# Substitutions in an antibody against an archaeal TATA-binding protein homolog

The target is a homolog of the TATA-binding transcription initiation factor from Halobacterium salinarum NRC-34001. The site is a largely hydrophobic face of strands, bordered by loops that carry aromatic and acidic side chains.

Target sequence: MEDPKDTITIENVVASTAIEQELDLSRVAMDLEGADYDPEQFPGLVYRLDEPSVVALLFGSGKLVITGGKHPVDAEHAVDTIDSRLEDLGLLDGYGDRAK

Starting antibody Fv: VH: QVQLVQSGAEVKKPGASVKVSCKASGYTFNNHGISWVRQAPGQGIEWMGWIIPPLDPTNYAQKVQGRVTMTTDRSTSTAYMDLRSLRSDDTAVYYCARNGGGGDDYDHDYFSMDVWGQGTTVTVSS VL: DVVMTQSPLSLPVTLGQPASISCRSSQSLVDSNGHTYLNWFQQRPGQSPRRLIYKLSNRDSGVPDRFSGSGSGTDFTLKISRVEAEDVGFYYCMQDKKLRLTFGGGTKVEIK

In silico complex, binder last:
């Protein structure tokens, strides 16, 4: 017996937002542990979090797509975590003009 | 050479479901998302959602949330849109469109729609 | 969701003359890096939509240079410098600033 092909919980919790600045995805991939970036296969960076268990897609535009969470708050927590980690690594202030 | 070919026209009764296919060729399927839009007779274009292979995250328009499921099949380079609980106001031409492909700043235009399918007419009538 | 409002709804034009179509968004489409997420599509009678312009002013490959896009953060214009018979059809603006994409209501271009 296989699990139902209904992955509603994983695929139905999609949060989308923007960090509102351009990002250097190659540099993000170098400094952010757990990030995968291969622009020949996907133009965005794939970042997998364990807590909450989600997958984040991050684009050079700063657009951010969160998928795989169990609850809406997982997406909000993931966004906060990603923003904090990028800020702590100096990745938010080192590229493009930020309007902040 | 990039081409999206959709399944043929469908006639359905209210309460039924329809599943439209969109077969992609001429590019690496996993490099682009697929948006679905529809156009009711004499009306404008309404975005329904997108899906990004191969992880298949989806984002649906609020109007169809709960009634639509978008999927992909990487082995056949095909995207699907399944719309359930059909009503007469779901009568429309349904299009798939490839996301992205604009220019030298591709990751900033990834969610635009550069290549479109030929359309699939779905008629919902009693 | 971002509301996109087009005007006019119908635009009768004379061949060889310029034409302009307006689009207004309910919020700014410009990000902090200066990219403007505004697209224009053309739909000729009986055909699928075709992208003309992406990121405000960039023409797609094969789009004639008589088409140009311009605008500010919330007010946008598609111009056709010299209307040709093949330009008859509907024109739609679309924003991809937000991940829920939204189209304008469309403008019908027809020959007088």
């Amino acid at each position: 017996m296989e699990d139902p092909k209904d992955t509603i919980t994983i695929e139905n919790v999609v949060a989308s937002t923007a960090i509102e600045q351009e990002l250097d995805l190659s540099r993000v991939a170098m400094d952010l542990e757990g990030a995968d970036y291969d622009p020949e296969q996907f133009p965005g960076l794939v970042y997998r979090l364990d807590e909450p268990s989600v997958v984040a897609l991050l684009f050079g535009s700063g657009k951010l797509v969160i998928t795989g969470g169990k609850h809406p708050v997982d997406a909000e927590h993931a966004v906060d975590t990603i923003d904090s980690r990028l800020e702590d690594l100096g990745l938010l202030d080192g590229y493009g003009d930020r309007a902040k | 050479q990039v081409q999206l070919v959709q399944s043929g026209a469908e006639v359905k009764k209210p309460g039924a479901s329809v599943k439209v296919s969109c077969k992609a060729s001429g590019y690496t399927f996993n490099n682009h998302g697929i948006s679905w839009v529809r156009q009711a007779p004499g009306q404008g274009i309404e975005w329904m959602g997108w899906i990004i292979p191969p992880l298949d995250p989806t984002n649906y328009a609020q109007k169809v949330q709960g009634r639509v499921t978008m999927t992909t099949d990487r082995s056949t380079s095909t995207a699907y849109m399944d719309l359930r609980s059909l009503r007469s106001d779901d009568t429309a031409v349904y299009y798939c469109a490839r996301n992205g492909g604009g220019g030298d700043d591709y990751d900033h235009d990834y969610f635009s729609m550069d290549v479109w399918g030929q359309g699939t007419t779905v008629t919902v009538s009693s | 969701d971002v509301v996109m409002t087009q005007s006019p709804l119908s635009l009768p034009v004379t061949l060889g003359q310029p034409a302009s179509i307006s689009c207004r968004s309910s919020q700014s489409l410009v990000d902090s890096n200066g990219h403007t997420y505004l697209n224009w599509f053309q739909q000729r009678p009986g055909q699928s939509p075709r992208r003309l312009i992406y990121k405000l002013s960039n023409r797609d490959s094969g789009v004639p240079d008589r088409f140009s896009g311009s605008g500010s953060g919330t007010d946008f214009t598609l111009k056709i410098s010299r209307v040709e018979a093949e330009d008859v059809g509907f024109y739609y603006c679309m924003q991809d600033k937000k991940l829920r994409l939204t189209f304008g209501g469309g403008t019908k271009v027809e020959i007088k």

All structures and binding effects described here are computed, and none has been measured. Numbering is sequential along each chain. Antibody residues are marked heavy or light, and all others belong to the target. Each candidate is compared with the parent, the best design so far.

## 1. Heavy Asp105 and light Asn33

What happens with asparagine in place of heavy Asp105, which lies near the like-charged Glu22, and aspartate in place of light Asn33, which touches that glutamate?

Predicted binding is weaker, and the parent stays. The complex cannot be modelled reliably. The new acid may repel Glu22, but neither substitution is tested alone.

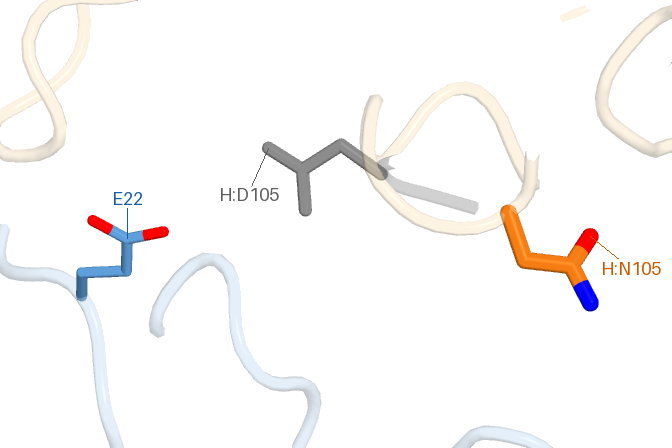
Asparagine in place of heavy Asp105 near Glu22, overlaid on the parent's pose, with the old side chain gray, the new one orange and the target blue. Dashes in these pictures mark polar contacts in a single prediction; the text goes by what most predictions agree on, which may be fewer bonds.

## 2. Heavy Asn31

In CDR-H1, heavy Asn31 hydrogen-bonds to the Glu40 backbone and rests against Gln41. What does serine do in its place?

Predicted affinity is about the same, so the parent remains. Serine only grazes Gln41 and Pro43, the pose shifts, and light Lys97 loses its salt bridge to Glu20. The asparagine's contacts seem to contribute little.

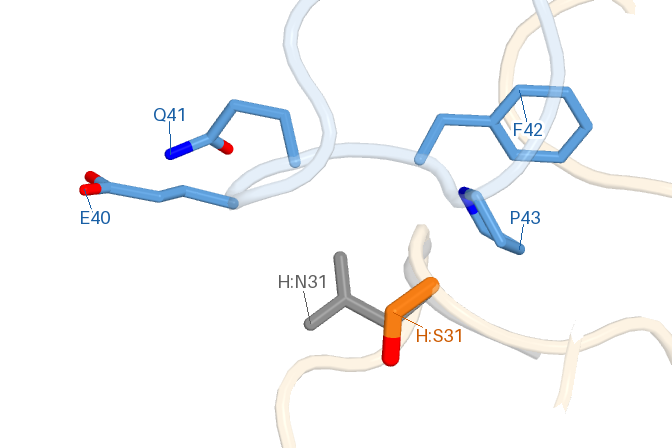
Serine in place of heavy Asn31, beside the target loop from Glu40 to Pro43.

## 3. Heavy Tyr110 and light Lys97

Heavy Tyr110 in CDR-H3 meets Phe42, Pro43 and Phe59, while light Lys97 in CDR-L3 pairs with Glu20. How do lysine and asparagine, respectively, fare there?

Predicted affinity decreases, and both are dropped. No dependable structure emerges. A charge on the hydrophobic patch, the loss of the salt bridge, or both could be responsible.

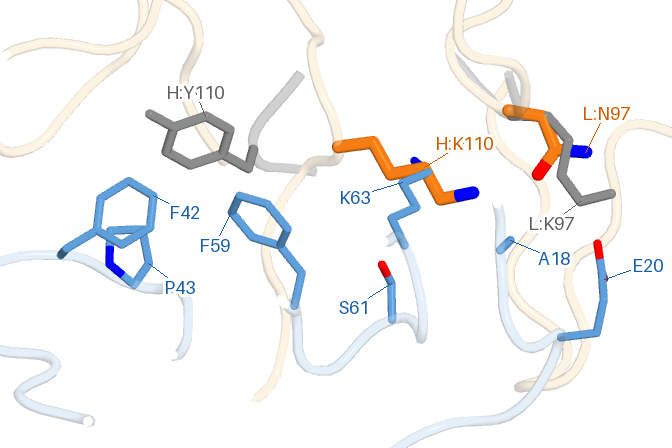
Lysine in place of heavy Tyr110 and asparagine in place of light Lys97, overlaid on the parent's pose near Phe42, Phe59 and Glu20.

## 4. Heavy Asn31

What about tyrosine in place of heavy Asn31, the neighbor of Glu40 and Gln41?

Predicted binding is far stronger, and this candidate becomes the parent. Tyrosine hydrogen-bonds to the Pro39 backbone and lies along Glu40, Gln41, Phe42 and Pro43. Nearby, heavy Pro54 gains contact with Phe42, and heavy Pro57 with Val65. The broad ring probably covers loop surface that asparagine and serine cannot span.

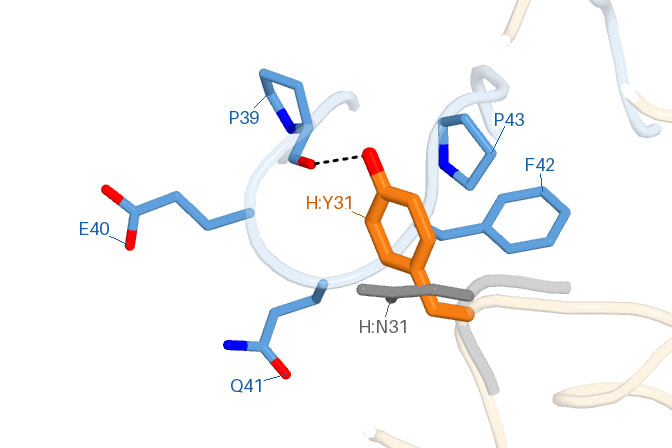
Tyrosine in place of heavy Asn31, with the target loop from Pro39 to Pro43.

## 5. Light Ser32

Light Ser32 in CDR-L1 hydrogen-bonds to the Glu20 backbone. What follows from putting arginine in its place?

Predicted affinity increases, and arginine is carried forward. It merely brushes Glu20, Gln21 and Asp93, while heavy Pro54 leaves Phe42. Attraction to this acidic edge is a likelier explanation than close packing.

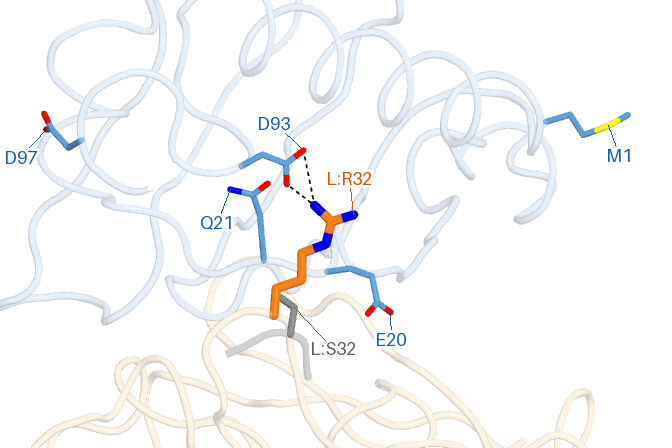
Arginine in place of light Ser32, near Glu20, Gln21, Asp93 and Asp97.

## 6. Heavy Asp107

Heavy Asp107 in CDR-H3 touches Gly60 and hydrogen-bonds through its backbone to Ser61. Does glutamate make a difference?

Predicted binding hardly changes, so aspartate stays. Glutamate also bonds to Ser61 through its backbone, which may explain why side-chain length matters little.

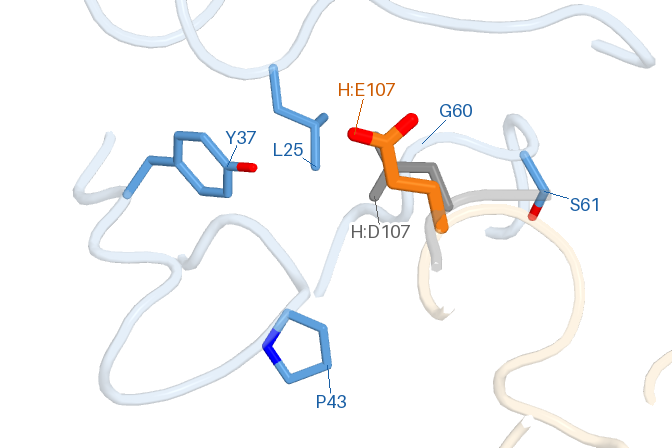
Glutamate in place of heavy Asp107, with Pro43, Gly60 and Ser61.

## 7. Heavy Tyr110

How does valine fare in place of heavy Tyr110, against Phe42, Pro43 and Phe59?

Predicted affinity decreases sharply, and tyrosine is retained. Valine makes no lasting target contact, and heavy His108 loses its packing against Glu22 and Ser61. Hydrophobicity alone appears insufficient when the side chain is too short to reach the patch.

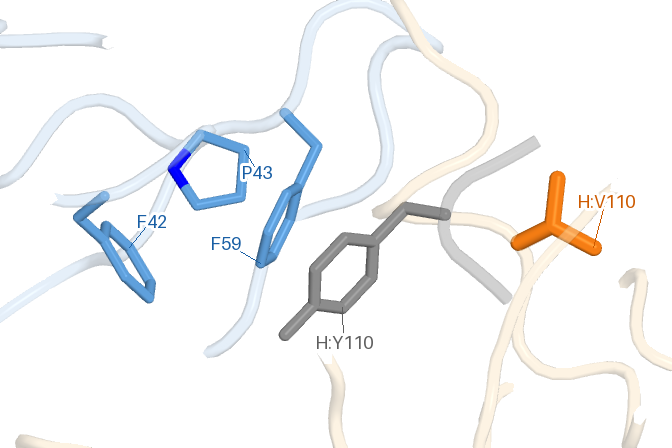
Valine in place of heavy Tyr110, with Phe42, Pro43 and Phe59.

## 8. Heavy Asn30

Heavy Asn30 in CDR-H1 skims Gln41 and Phe42. What does tryptophan do there?

Predicted affinity holds level, and the parent stands. Despite its size, tryptophan skims the same residues, suggesting that this position is too peripheral to use a large ring.

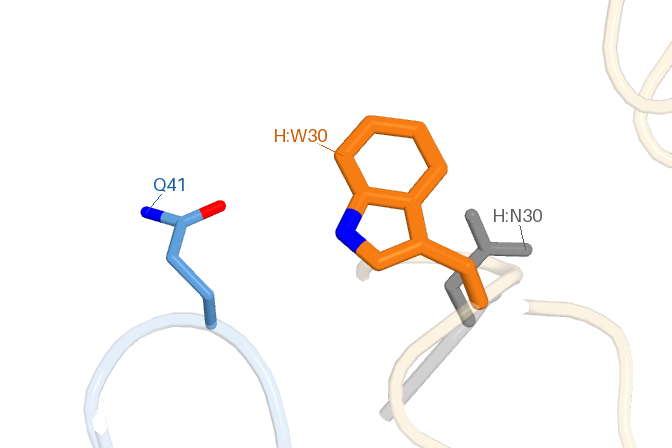
Tryptophan in place of heavy Asn30, near Gln41.

## 9. Heavy Pro57

What comes of arginine in place of heavy Pro57, which sits in CDR-H2 against Val65 and Thr67?

Predicted binding is much weaker, so proline stays. Arginine contacts Asn12 and Thr67 and hydrogen-bonds to the latter, but gives up Val65. That bond may not repay the cost of putting a flexible, charged side chain where proline supplies compact packing and loop rigidity.

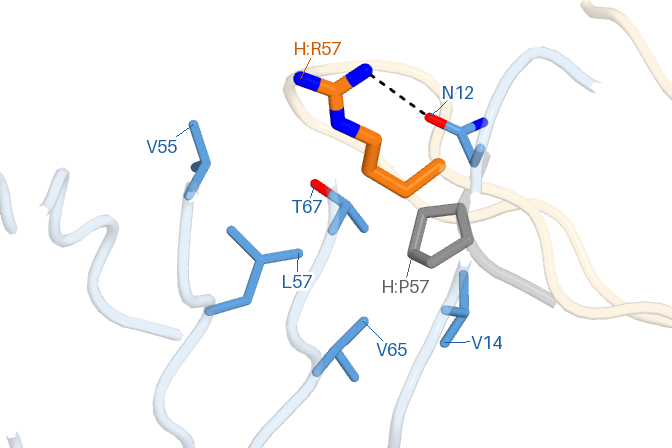
Arginine in place of heavy Pro57, with Asn12, Val65 and Thr67.

## 10. Heavy Pro54 and heavy Tyr110

Heavy Pro54 in CDR-H2 has no stable contact in the parent, while heavy Tyr110 meets Phe42, Pro43 and Phe59. What if they become valine and phenylalanine, respectively?

Predicted affinity increases, and both enter the parent. Valine reaches Phe42, and phenylalanine keeps the tyrosine's partners. Heavy Tyr31 also settles against Pro39, and light Arg32 hydrogen-bonds to Gln21. Better nonpolar packing around Phe42 is plausible, though neither substitution can be credited separately.

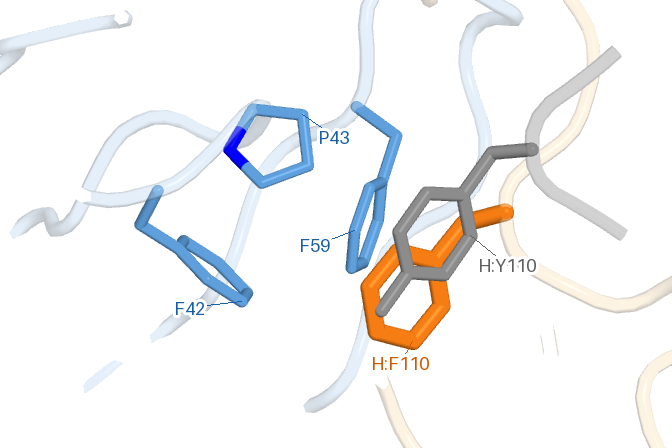
Phenylalanine in place of heavy Tyr110, with Phe42, Pro43 and Phe59.

## 11. Light Asp31

Light Asp31 in CDR-L1 lacks a steady target partner. Does asparagine in its place matter?

Predicted binding is much the same, and aspartate remains. Asparagine grazes Glu22, and CDR-H3 gains contacts with Pro43 and Gly60. The removed charge may be too far from the target to matter.

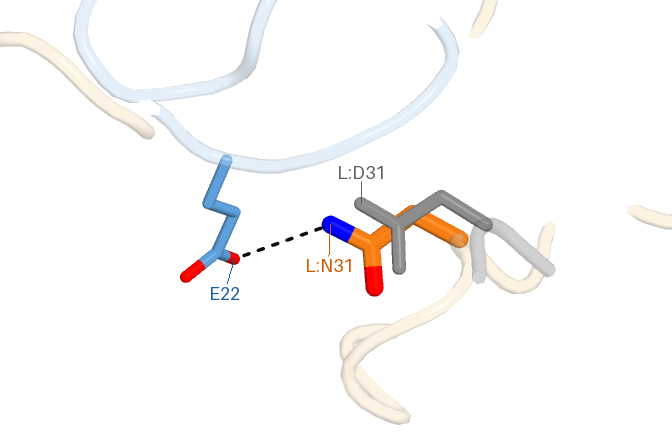
Asparagine in place of light Asp31, near Glu22.

## 12. Heavy Asp105

What does tyrosine do in place of heavy Asp105, a CDR-H3 residue now without persistent target contact?

Predicted affinity is essentially unchanged, leaving the parent as it is. Tyrosine finds no steady partner either. Neighboring heavy Tyr106 gains contacts with Glu22, Leu23 and Gly60, perhaps offset by losses at Pro39 and Gln21.

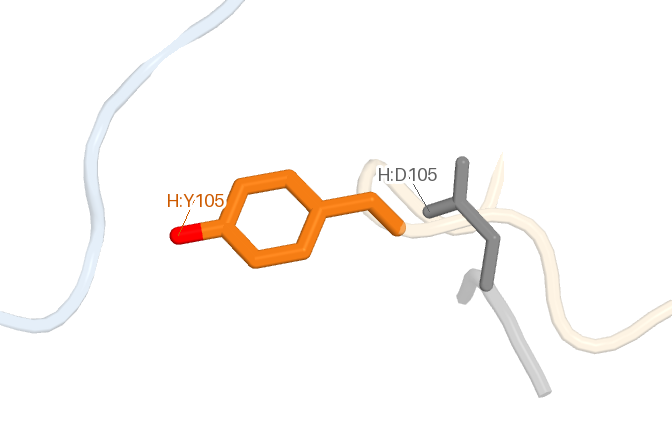
Tyrosine in place of heavy Asp105, with no target residue close enough to show.

## 13. Heavy Asn30

How does valine compare with heavy Asn30, at the fringe of Gln41 and Phe42?

The two give similar predicted binding, so asparagine is kept. Valine has only a glancing contact with Phe42, again suggesting a tolerant position.

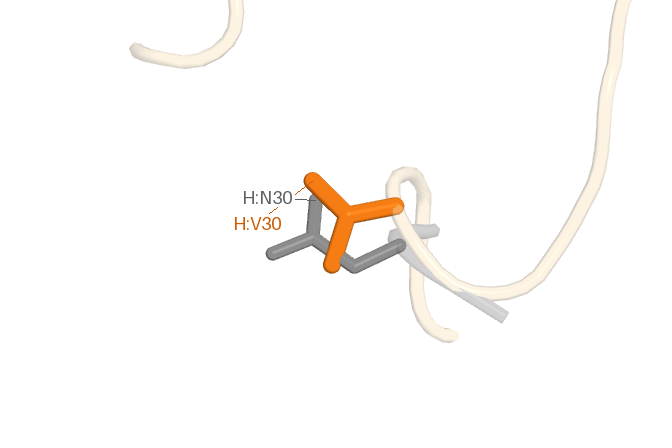
Valine in place of heavy Asn30, with no target residue near enough to draw.

## 14. Light Arg32

Light Arg32 now hydrogen-bonds to Gln21 and forms a salt bridge with Asp97, close to the like-charged Arg98. What happens with lysine instead?

Predicted affinity scarcely moves, and arginine stays. Lysine lies against Glu20 and Gln21 without those bonds, so positive charge probably matters more than a particular pairing.

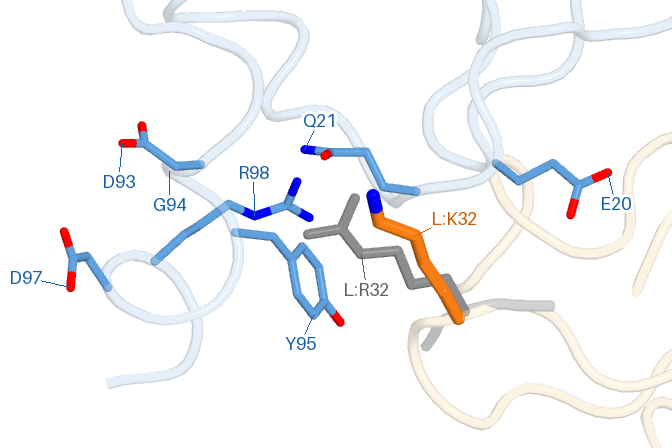
Lysine in place of light Arg32, with Glu20, Gln21, Asp97 and Arg98.

## 15. Heavy Tyr31 and heavy Pro57

What results from isoleucine in place of heavy Tyr31, which spans Pro39 to Pro43, with glycine in place of heavy Pro57, which touches Val65?

Predicted binding is far weaker, and neither is adopted. The modelled arrangement is too uncertain to assign contacts. Losing the aromatic ring and loosening CDR-H2 could each contribute, but their effects cannot be separated.

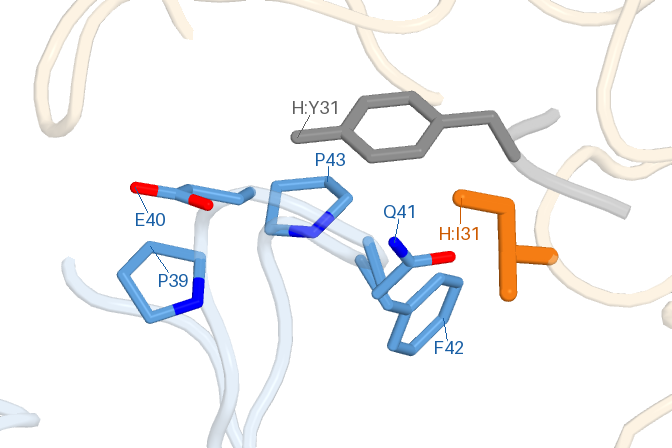
Isoleucine in place of heavy Tyr31, with the target loop from Pro39 to Pro43.

## 16. Heavy Leu55

Heavy Leu55 in CDR-H2 rests on Val55 and Thr67. How does glutamate fare in its place?

Predicted affinity stays about level, and leucine is retained. Glutamate keeps Val55 and forms a salt bridge with Arg48. That gain may be balanced by the lost Thr67 contact and the lost bond from light Arg32 to Gln21.

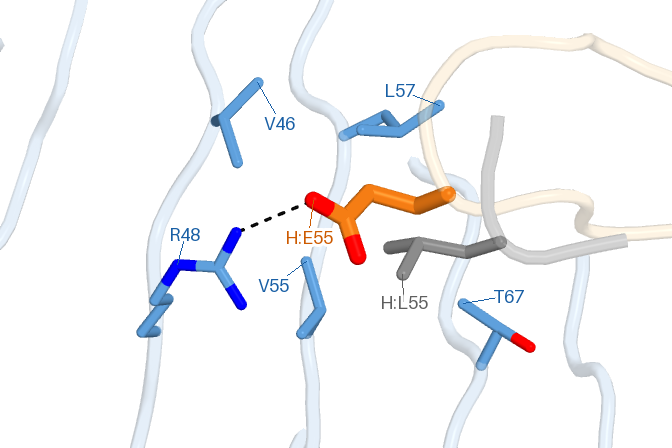
Glutamate in place of heavy Leu55, with Arg48, Val55 and Thr67.

## The resulting design

Candidate 10 is the best overall, with far stronger predicted binding than the start and a confidently modelled interface. It carries heavy Tyr31, heavy Val54, heavy Phe110 and light Arg32.

Final sequence: VH: QVQLVQSGAEVKKPGASVKVSCKASGYTFNYHGISWVRQAPGQGIEWMGWIIPVLDPTNYAQKVQGRVTMTTDRSTSTAYMDLRSLRSDDTAVYYCARNGGGGDDYDHDFFSMDVWGQGTTVTVSS VL: DVVMTQSPLSLPVTLGQPASISCRSSQSLVDRNGHTYLNWFQQRPGQSPRRLIYKLSNRDSGVPDRFSGSGSGTDFTLKISRVEAEDVGFYYCMQDKKLRLTFGGGTKVEIK

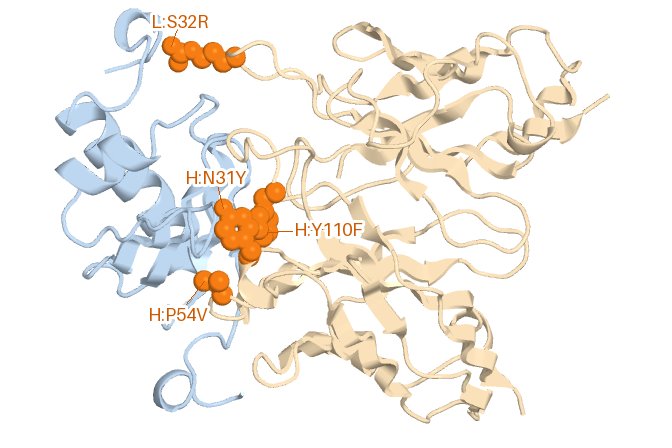
The final complex, with the target pale blue, the antibody pale orange and the substituted side chains as orange spheres.

## What does this target want from a binder?

The predictions favor aromatic coverage around Phe42 and Pro43: tyrosine at heavy 31 and a ring at heavy 110, whose hydroxyl appears dispensable, at least alongside heavy Val54. On the strands, they favor proline over arginine at heavy 57. Heavy Trp50, heavy Ile52, heavy Phe111 and light Leu99 add packing there, although none is varied.

At the acidic edge, the predictions favor a positive side chain at light 32, either arginine or lysine. In the final model, light Lys97 pairs with Glu20, while heavy His108 and light His35 hydrogen-bond to Glu22.

The predictions argue against a short side chain at heavy 110 or a long, charged one at heavy 57. Paired substitutions also cast doubt, less directly, on lysine at heavy 110 and an acid at light 33. Extra bulk at peripheral heavy 30 or heavy 105 brings no predicted gain.